Interviewer: The site is a helix and its trailing loop, where oily side chains sit among charged ones. A binder has to cover such a surface without stranding charges away from water. The target is small ribosomal subunit protein uS7 from Rickettsia peacockii: MSRRHAAEKRVILPDMKYNSILLSRFINNIMKEGKKALAEKIVYSAFNKIEKKHRVDPYQTFNNAMHNVKPHLEVTSVRVGGANYQVPTHVDERRGYALASRWIINAASKRSEKMMIDKLAEELFEASNNRGVAIKKKEDTHKMAEANKAFSHFSPKKMK

The starting design is an 87-residue minibinder: MSEEARERRARMTQREIMRAFAARRRARGAGSESEDDLYDDFREFLRDDLGFSDEDIEELVEELRRIGLLDLLAAADSLEEDERLYQ

Predicted starting complex, target first:
Amino acid sequence: MSRRHAAEKRVILPDMKYNSILLSRFINNIMKEGKKALAEKIVYSAFNKIEKKHRVDPYQTFNNAMHNVKPHLEVTSVRVGGANYQVPTHVDERRGYALASRWIINAASKRSEKMMIDKLAEELFEASNNRGVAIKKKEDTHKMAEANKAFSHFSPKKMK
Amino acid sequence: MSEEARERRARMTQREIMRAFAARRRARGAGSESEDDLYDDFREFLRDDLGFSDEDIEELVEELRRIGLLDLLAAADSLEEDERLYQ
């Protein structure tokens, strides 16, 4: 065989502890400069903090947080005839979880706690209870998309 | 002024409309107004600056009351700030 199958993508492996693809992708989103072991330590240590401080199942807390932060609607720009239009766009499951991961990690990074482990633990716990900055980002994104629908009745021939 | 306003309205995104309204509010010293005063200012903006008909204005306002105009202004500001962080 003179040519390798470089076009085939490798399947993302589940995480080592919970056998979860979703958590594995979340760990990859935390990873910087290819330092996966550090990202894993941050996430699993944050889970231990959730369990000890809040006395709840940290894996369930993570899944609840991701579900709560996941958007189903957003506004996107579409270019038609040299003009830009803002339109409400349905968010599929995979993009929704990618956005939720990004929003949770960004929200955690801006928290006042000293260690990233503590920042992430608290943001995940708050998001699992529909509170926190990541939840606010989801809510604002949805409000803008809902308002965009309201305005669409008055835009002549936009996105016909 | 209605044709020019209609063409400007047709080209503006929802975000640009909300940003323009927010700028108008700052220039007029908004602060302690009632919610009804807020929506009256918005109606005036839509009619005078963007050329909306009275019927269209009331339909739009009715839809936006479910969302909350102040909440929408705050959401628009929050999303604009995020975009600036990437520039």

Designer: Every structure and binding outcome here is computed rather than measured. The starting design has no reliable predicted placement on the target.

Interviewer: What does A to N at position 75, in the binder's fifth helix, do to the strength of the complex?

Designer: It is predicted to weaken it. Neither version docks convincingly, so contacts cannot explain why. Asparagine suits helices less well than alanine, which may matter. The starting design remains the current lead.

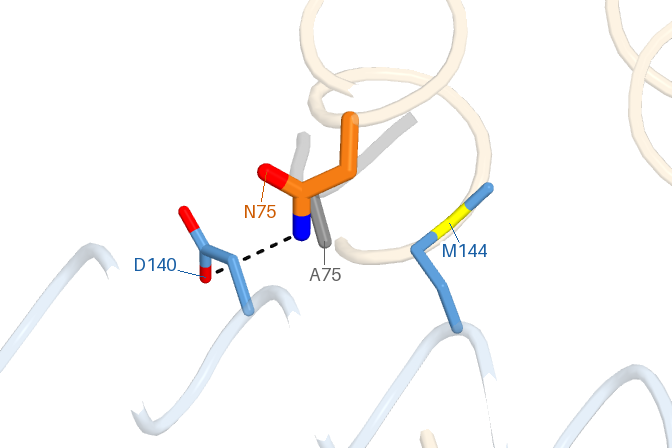
A to N at position 75 with target D140 and M144, showing the old side chain in gray, the new in orange and target residues in blue. In every panel, a dashed line is a polar contact in that particular model; the text follows the consensus of the predictions, so the two can differ.

Interviewer: Any binding benefit from F to Y at loop position 52?

Designer: Yes, a predicted benefit, and this becomes the current lead. The binder now takes a defined position, with its Y52 against target F154. Tyrosine keeps the aromatic ring and adds a hydroxyl, which may suit a partly exposed edge, though no hydrogen bond to the target explains the gain.

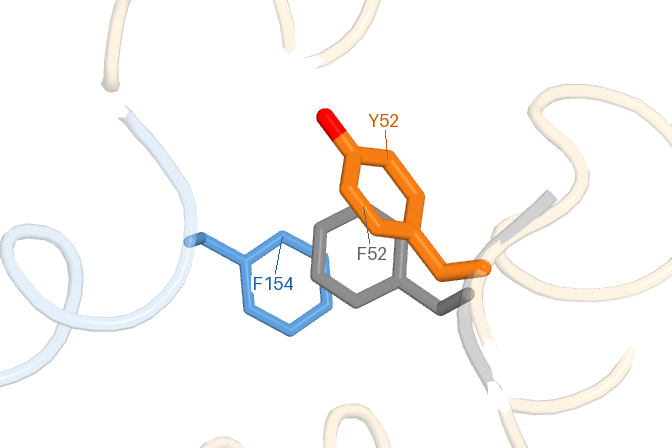
F to Y at position 52 with target F154, the old binder laid onto the new pose.

Interviewer: Tell me plainly whether this set helps or harms binding: M to E at position 1, E to D at 33 and A to V at 76.

Designer: Harms, by prediction, and the docking becomes uncertain. Binder loop residues M1 and E33 have no lasting target contact, while A76, in the fifth helix, rests on target M144. Branched valine may crowd that spot, but its effect is not isolated.

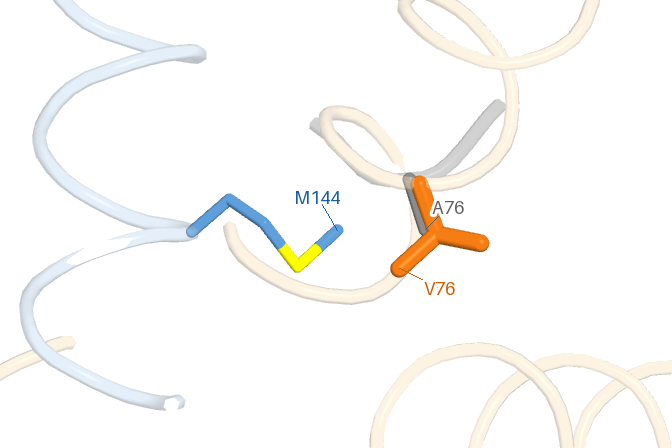
A to V at position 76, with target M144.

Interviewer: What do Q to N at position 14, E to T at 33 and A to S at 75 do to the complex?

Designer: They weaken it greatly in the model, leaving no clear placement. In the current lead, Q14 in the second helix lies against target M144, N148 and F151, hydrogen bonding to N148 and the M144 backbone. Binder A75 touches target D140 and M144. Shorter asparagine may not reach, and serine may be too polar beside methionine.

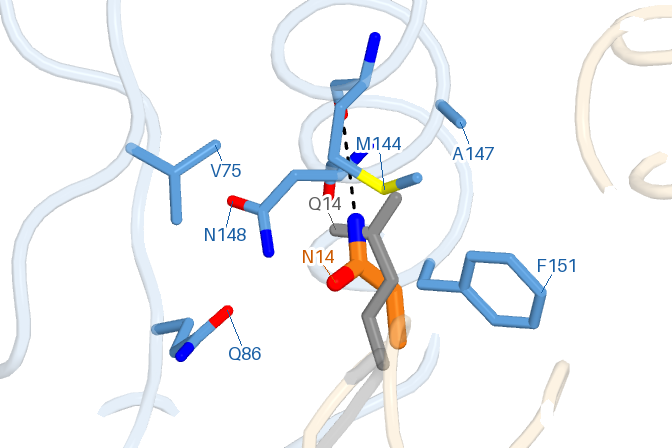
Q to N at position 14, with target V75, Q86, M144, A147, N148 and F151.

Interviewer: Any benefit from R to Q at position 15 with Y to F at 52?

Designer: None. The pair is a predicted liability, with no dependable docking. Beforehand, binder R15 in the second helix hydrogen bonds through its backbone to target Q86, and Y52 meets target F154. Undoing the helpful tyrosine seems the likelier cause.

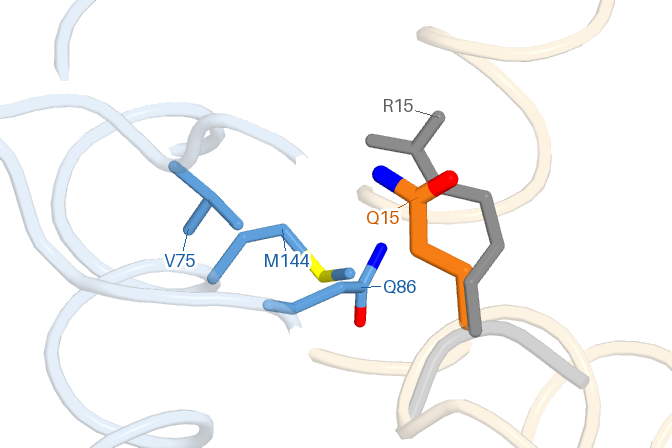
R to Q at position 15, with target V75, Q86 and M144.

Interviewer: Does E to A at position 63, in the fourth helix, help or harm?

Designer: Neither, really, as modelled, so the current lead stands. Both side chains touch target A150, suggesting the charge is dispensable. Binder R6 and L79 gain packing, while M18 and A75 lose some and D71 loses its salt bridge to target K143.

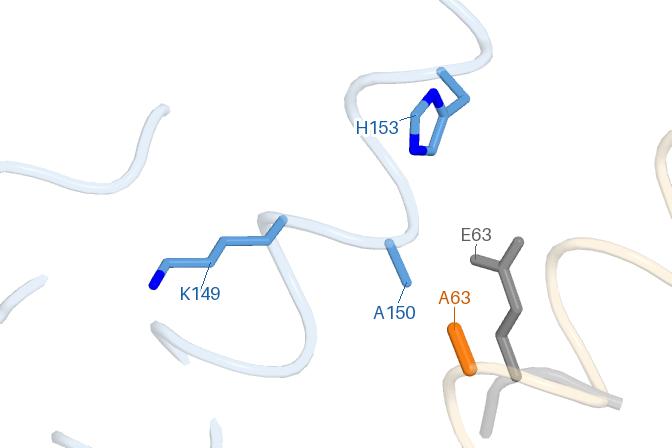
E to A at position 63, with target K149, A150 and H153.

Interviewer: How does S to L at position 78 affect the strength of the complex?

Designer: It lowers the predicted strength. Binder S78, in the fifth helix, only grazes target D140, and with leucine no clear arrangement emerges. A bulky, oily group may be unwelcome beside that carboxylate.

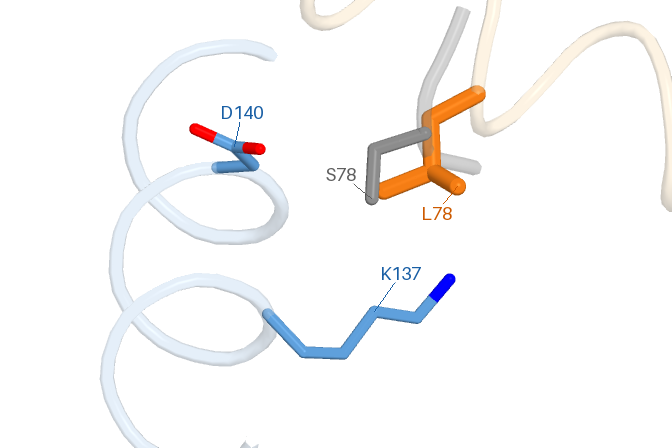
S to L at position 78, with target K137 and D140.

Interviewer: Any gain from L to M at position 60, A to Y at 75 and L to F at 79?

Designer: None. Predicted binding is far worse, and the placement becomes unreliable. Binder L60, in the fourth helix, fits against target A150, F151 and F154. In the fifth, A75 meets target D140 and M144, and L79 meets target K137 and M144. Two added rings may overfill that space, though methionine could share the blame.

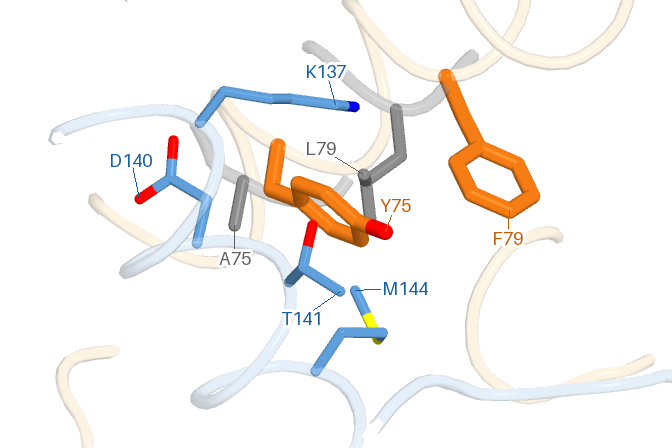
A to Y at position 75 and L to F at 79, with target K137, D140, T141 and M144.

Interviewer: Tell me whether Q to L at position 14, E to L at 63 and Y to E at 86 help or harm.

Designer: They help predicted binding, and all three enter the current lead. Binder L14 gives up glutamine's hydrogen bonds and lies against target A147, N148 and F151. Position 63 switches from target A150 to F154, and loop position 86 loses a faint touch on target N106. Binder D56 gains contact with target P156 and the K157 backbone, while some packing elsewhere goes. Covering the target's aromatic rings with leucines is a plausible reason, but no single mutation can claim it.

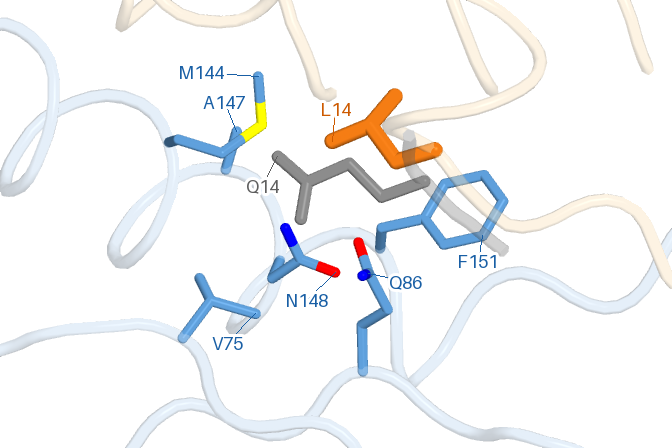
Q to L at position 14, with target V75, Q86, M144, A147, N148 and F151.

Interviewer: What happens to the complex with R to L at position 6, A to L at 10 and L to Q at 14?

Designer: It is predicted to be far weaker, with no settled position. Binder R6 and A10, in the first helix, only skim the target's tail around M159, while L14 covers target A147, N148 and F151. Glutamine allows docking in earlier designs, so the new leucines may contribute to the loss.

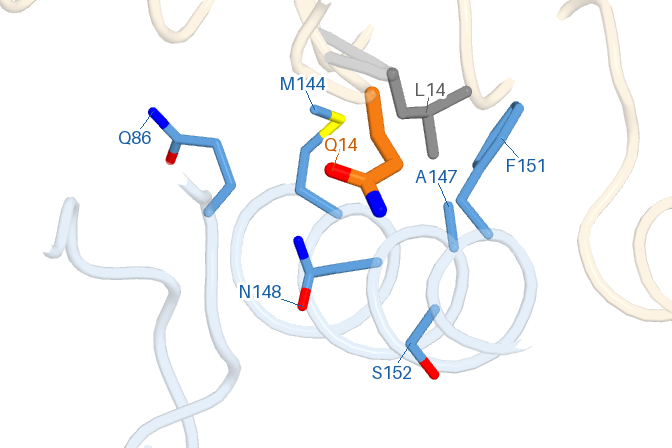
L to Q at position 14, with target Q86, M144, A147, N148, F151 and S152.

Interviewer: Any binding benefit from R to S at position 6 and Y to W at 52?

Designer: No, a predicted cost. The binder shifts, with S6 brushing target P156 instead of M159, and W52 reaching target F151 as well as F154. Binder M1 and R9 gain contacts, but D56 loses target P156 and K157, and L60 loses target F151. The larger ring may displace useful neighbours.

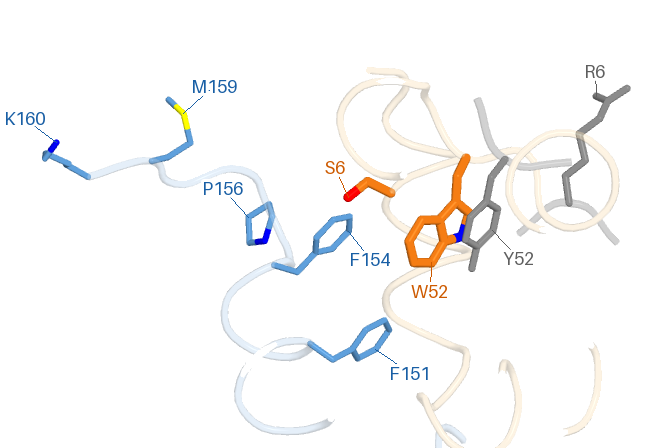
Y to W at position 52 and R to S at 6, with target F151, F154, P156, M159 and K160.

Interviewer: Plainly, does R to Q at position 15 help or harm on its own?

Designer: It helps slightly in the prediction and joins the current lead. Arginine hardly reaches target Q86, whereas glutamine settles against Q86 and M144, perhaps because a shorter, neutral side chain fits more easily. Binder L63 and I67 gain packing, and S78 moves its hydrogen bond from target D140 to K137. This supports blaming the earlier pair's loss on position 52, though the background differs.

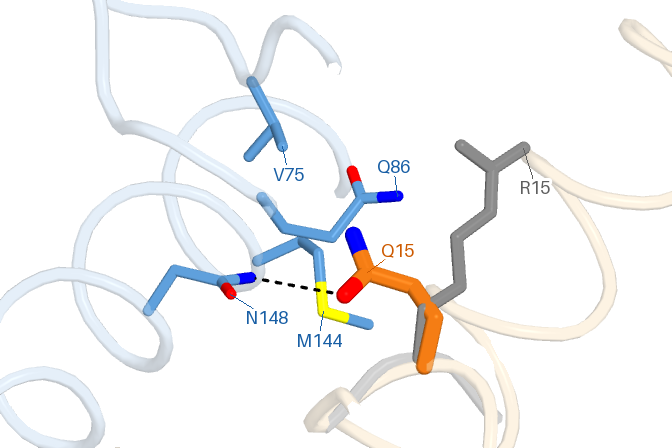
R to Q at position 15, with target V75, Q86, M144 and N148.

Interviewer: What does A to Y at position 74, in the fifth helix, do to the complex?

Designer: Weakens it, as computed. Like alanine, tyrosine merely brushes target K136 and D140. Binder A10 gains target M159, but T13 loses target Q86, and Y52 and D56 lose their packing against target P156. The ring seems to add little locally while disturbing the wider fit.

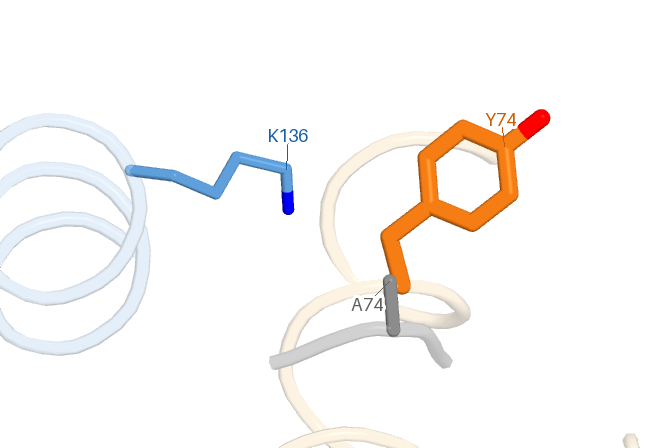
A to Y at position 74, with target K136.

Interviewer: Any benefit from L to P at position 14 with E to Y at 86?

Designer: Yes, a predicted benefit, and both are kept. Binder P14 retains target A147, N148 and F151 but releases M144. Position 86 trades a salt bridge with target R102 for a light touch on target Q86. The binder shifts, its G51 forming a backbone hydrogen bond with target K157 and its Y52 adding target F151 and S155, while its Q15, D56 and S78 give up contacts. Proline is often comfortable at the start of a helix and may steady this one, but the two mutations are not separated.

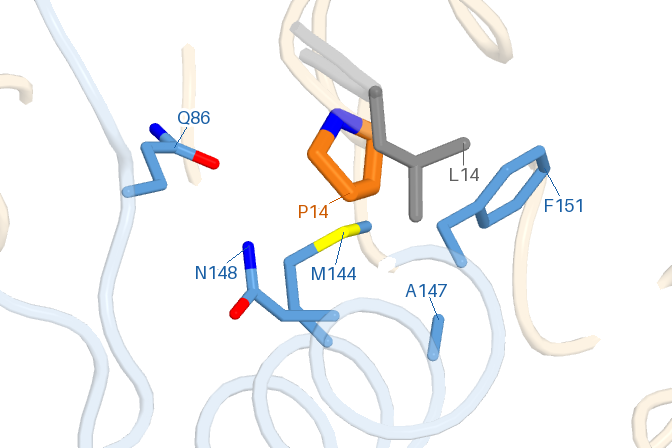
L to P at position 14, with target Q86, M144, A147, N148 and F151.

Interviewer: Which design is best overall?

Designer: That one, carrying Q to P at position 14, R to Q at 15, F to Y at 52 and E to L at 63. Its predicted binding is far better than the start's, with moderate confidence in the interface. Its sequence is: MSEEARERRARMTPQEIMRAFAARRRARGAGSESEDDLYDDFREFLRDDLGYSDEDIEELVELLRRIGLLDLLAAADSLEEDERLYQ

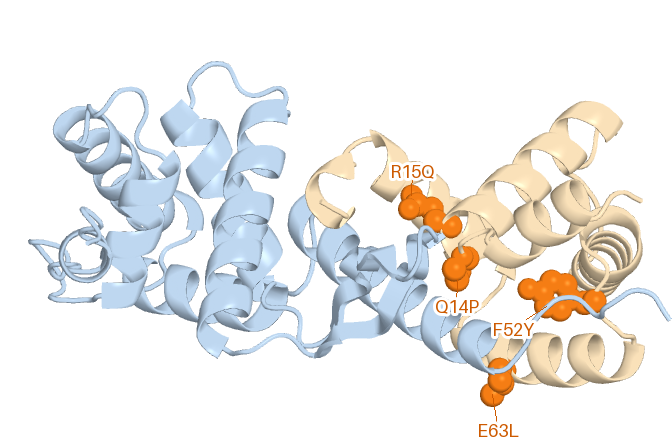
The final complex, with the target pale blue, the binder pale orange and side chains that differ from the start as orange spheres.

Interviewer: What does this target want from a binder?

Designer: The predictions favor nonpolar cover for target A147, A150, F151 and F154, supplied by binder P14, I17, L60, L63, L64, I67 and L72. They favor tyrosine over phenylalanine at binder position 52, beside the target's tail, and slightly prefer glutamine to arginine at 15. At the charged end, binder D71 pairs with target K143, S78 hydrogen bonds to target D140, and A75 and L79 pack alongside.

They favor keeping binder positions 74 and 78 small and avoiding asparagine at 75. Extra bulk at 75, 76 or 79, asparagine at 14, tryptophan at 52 and leucines at 6 and 10 also look risky, though that evidence comes only from combined mutations.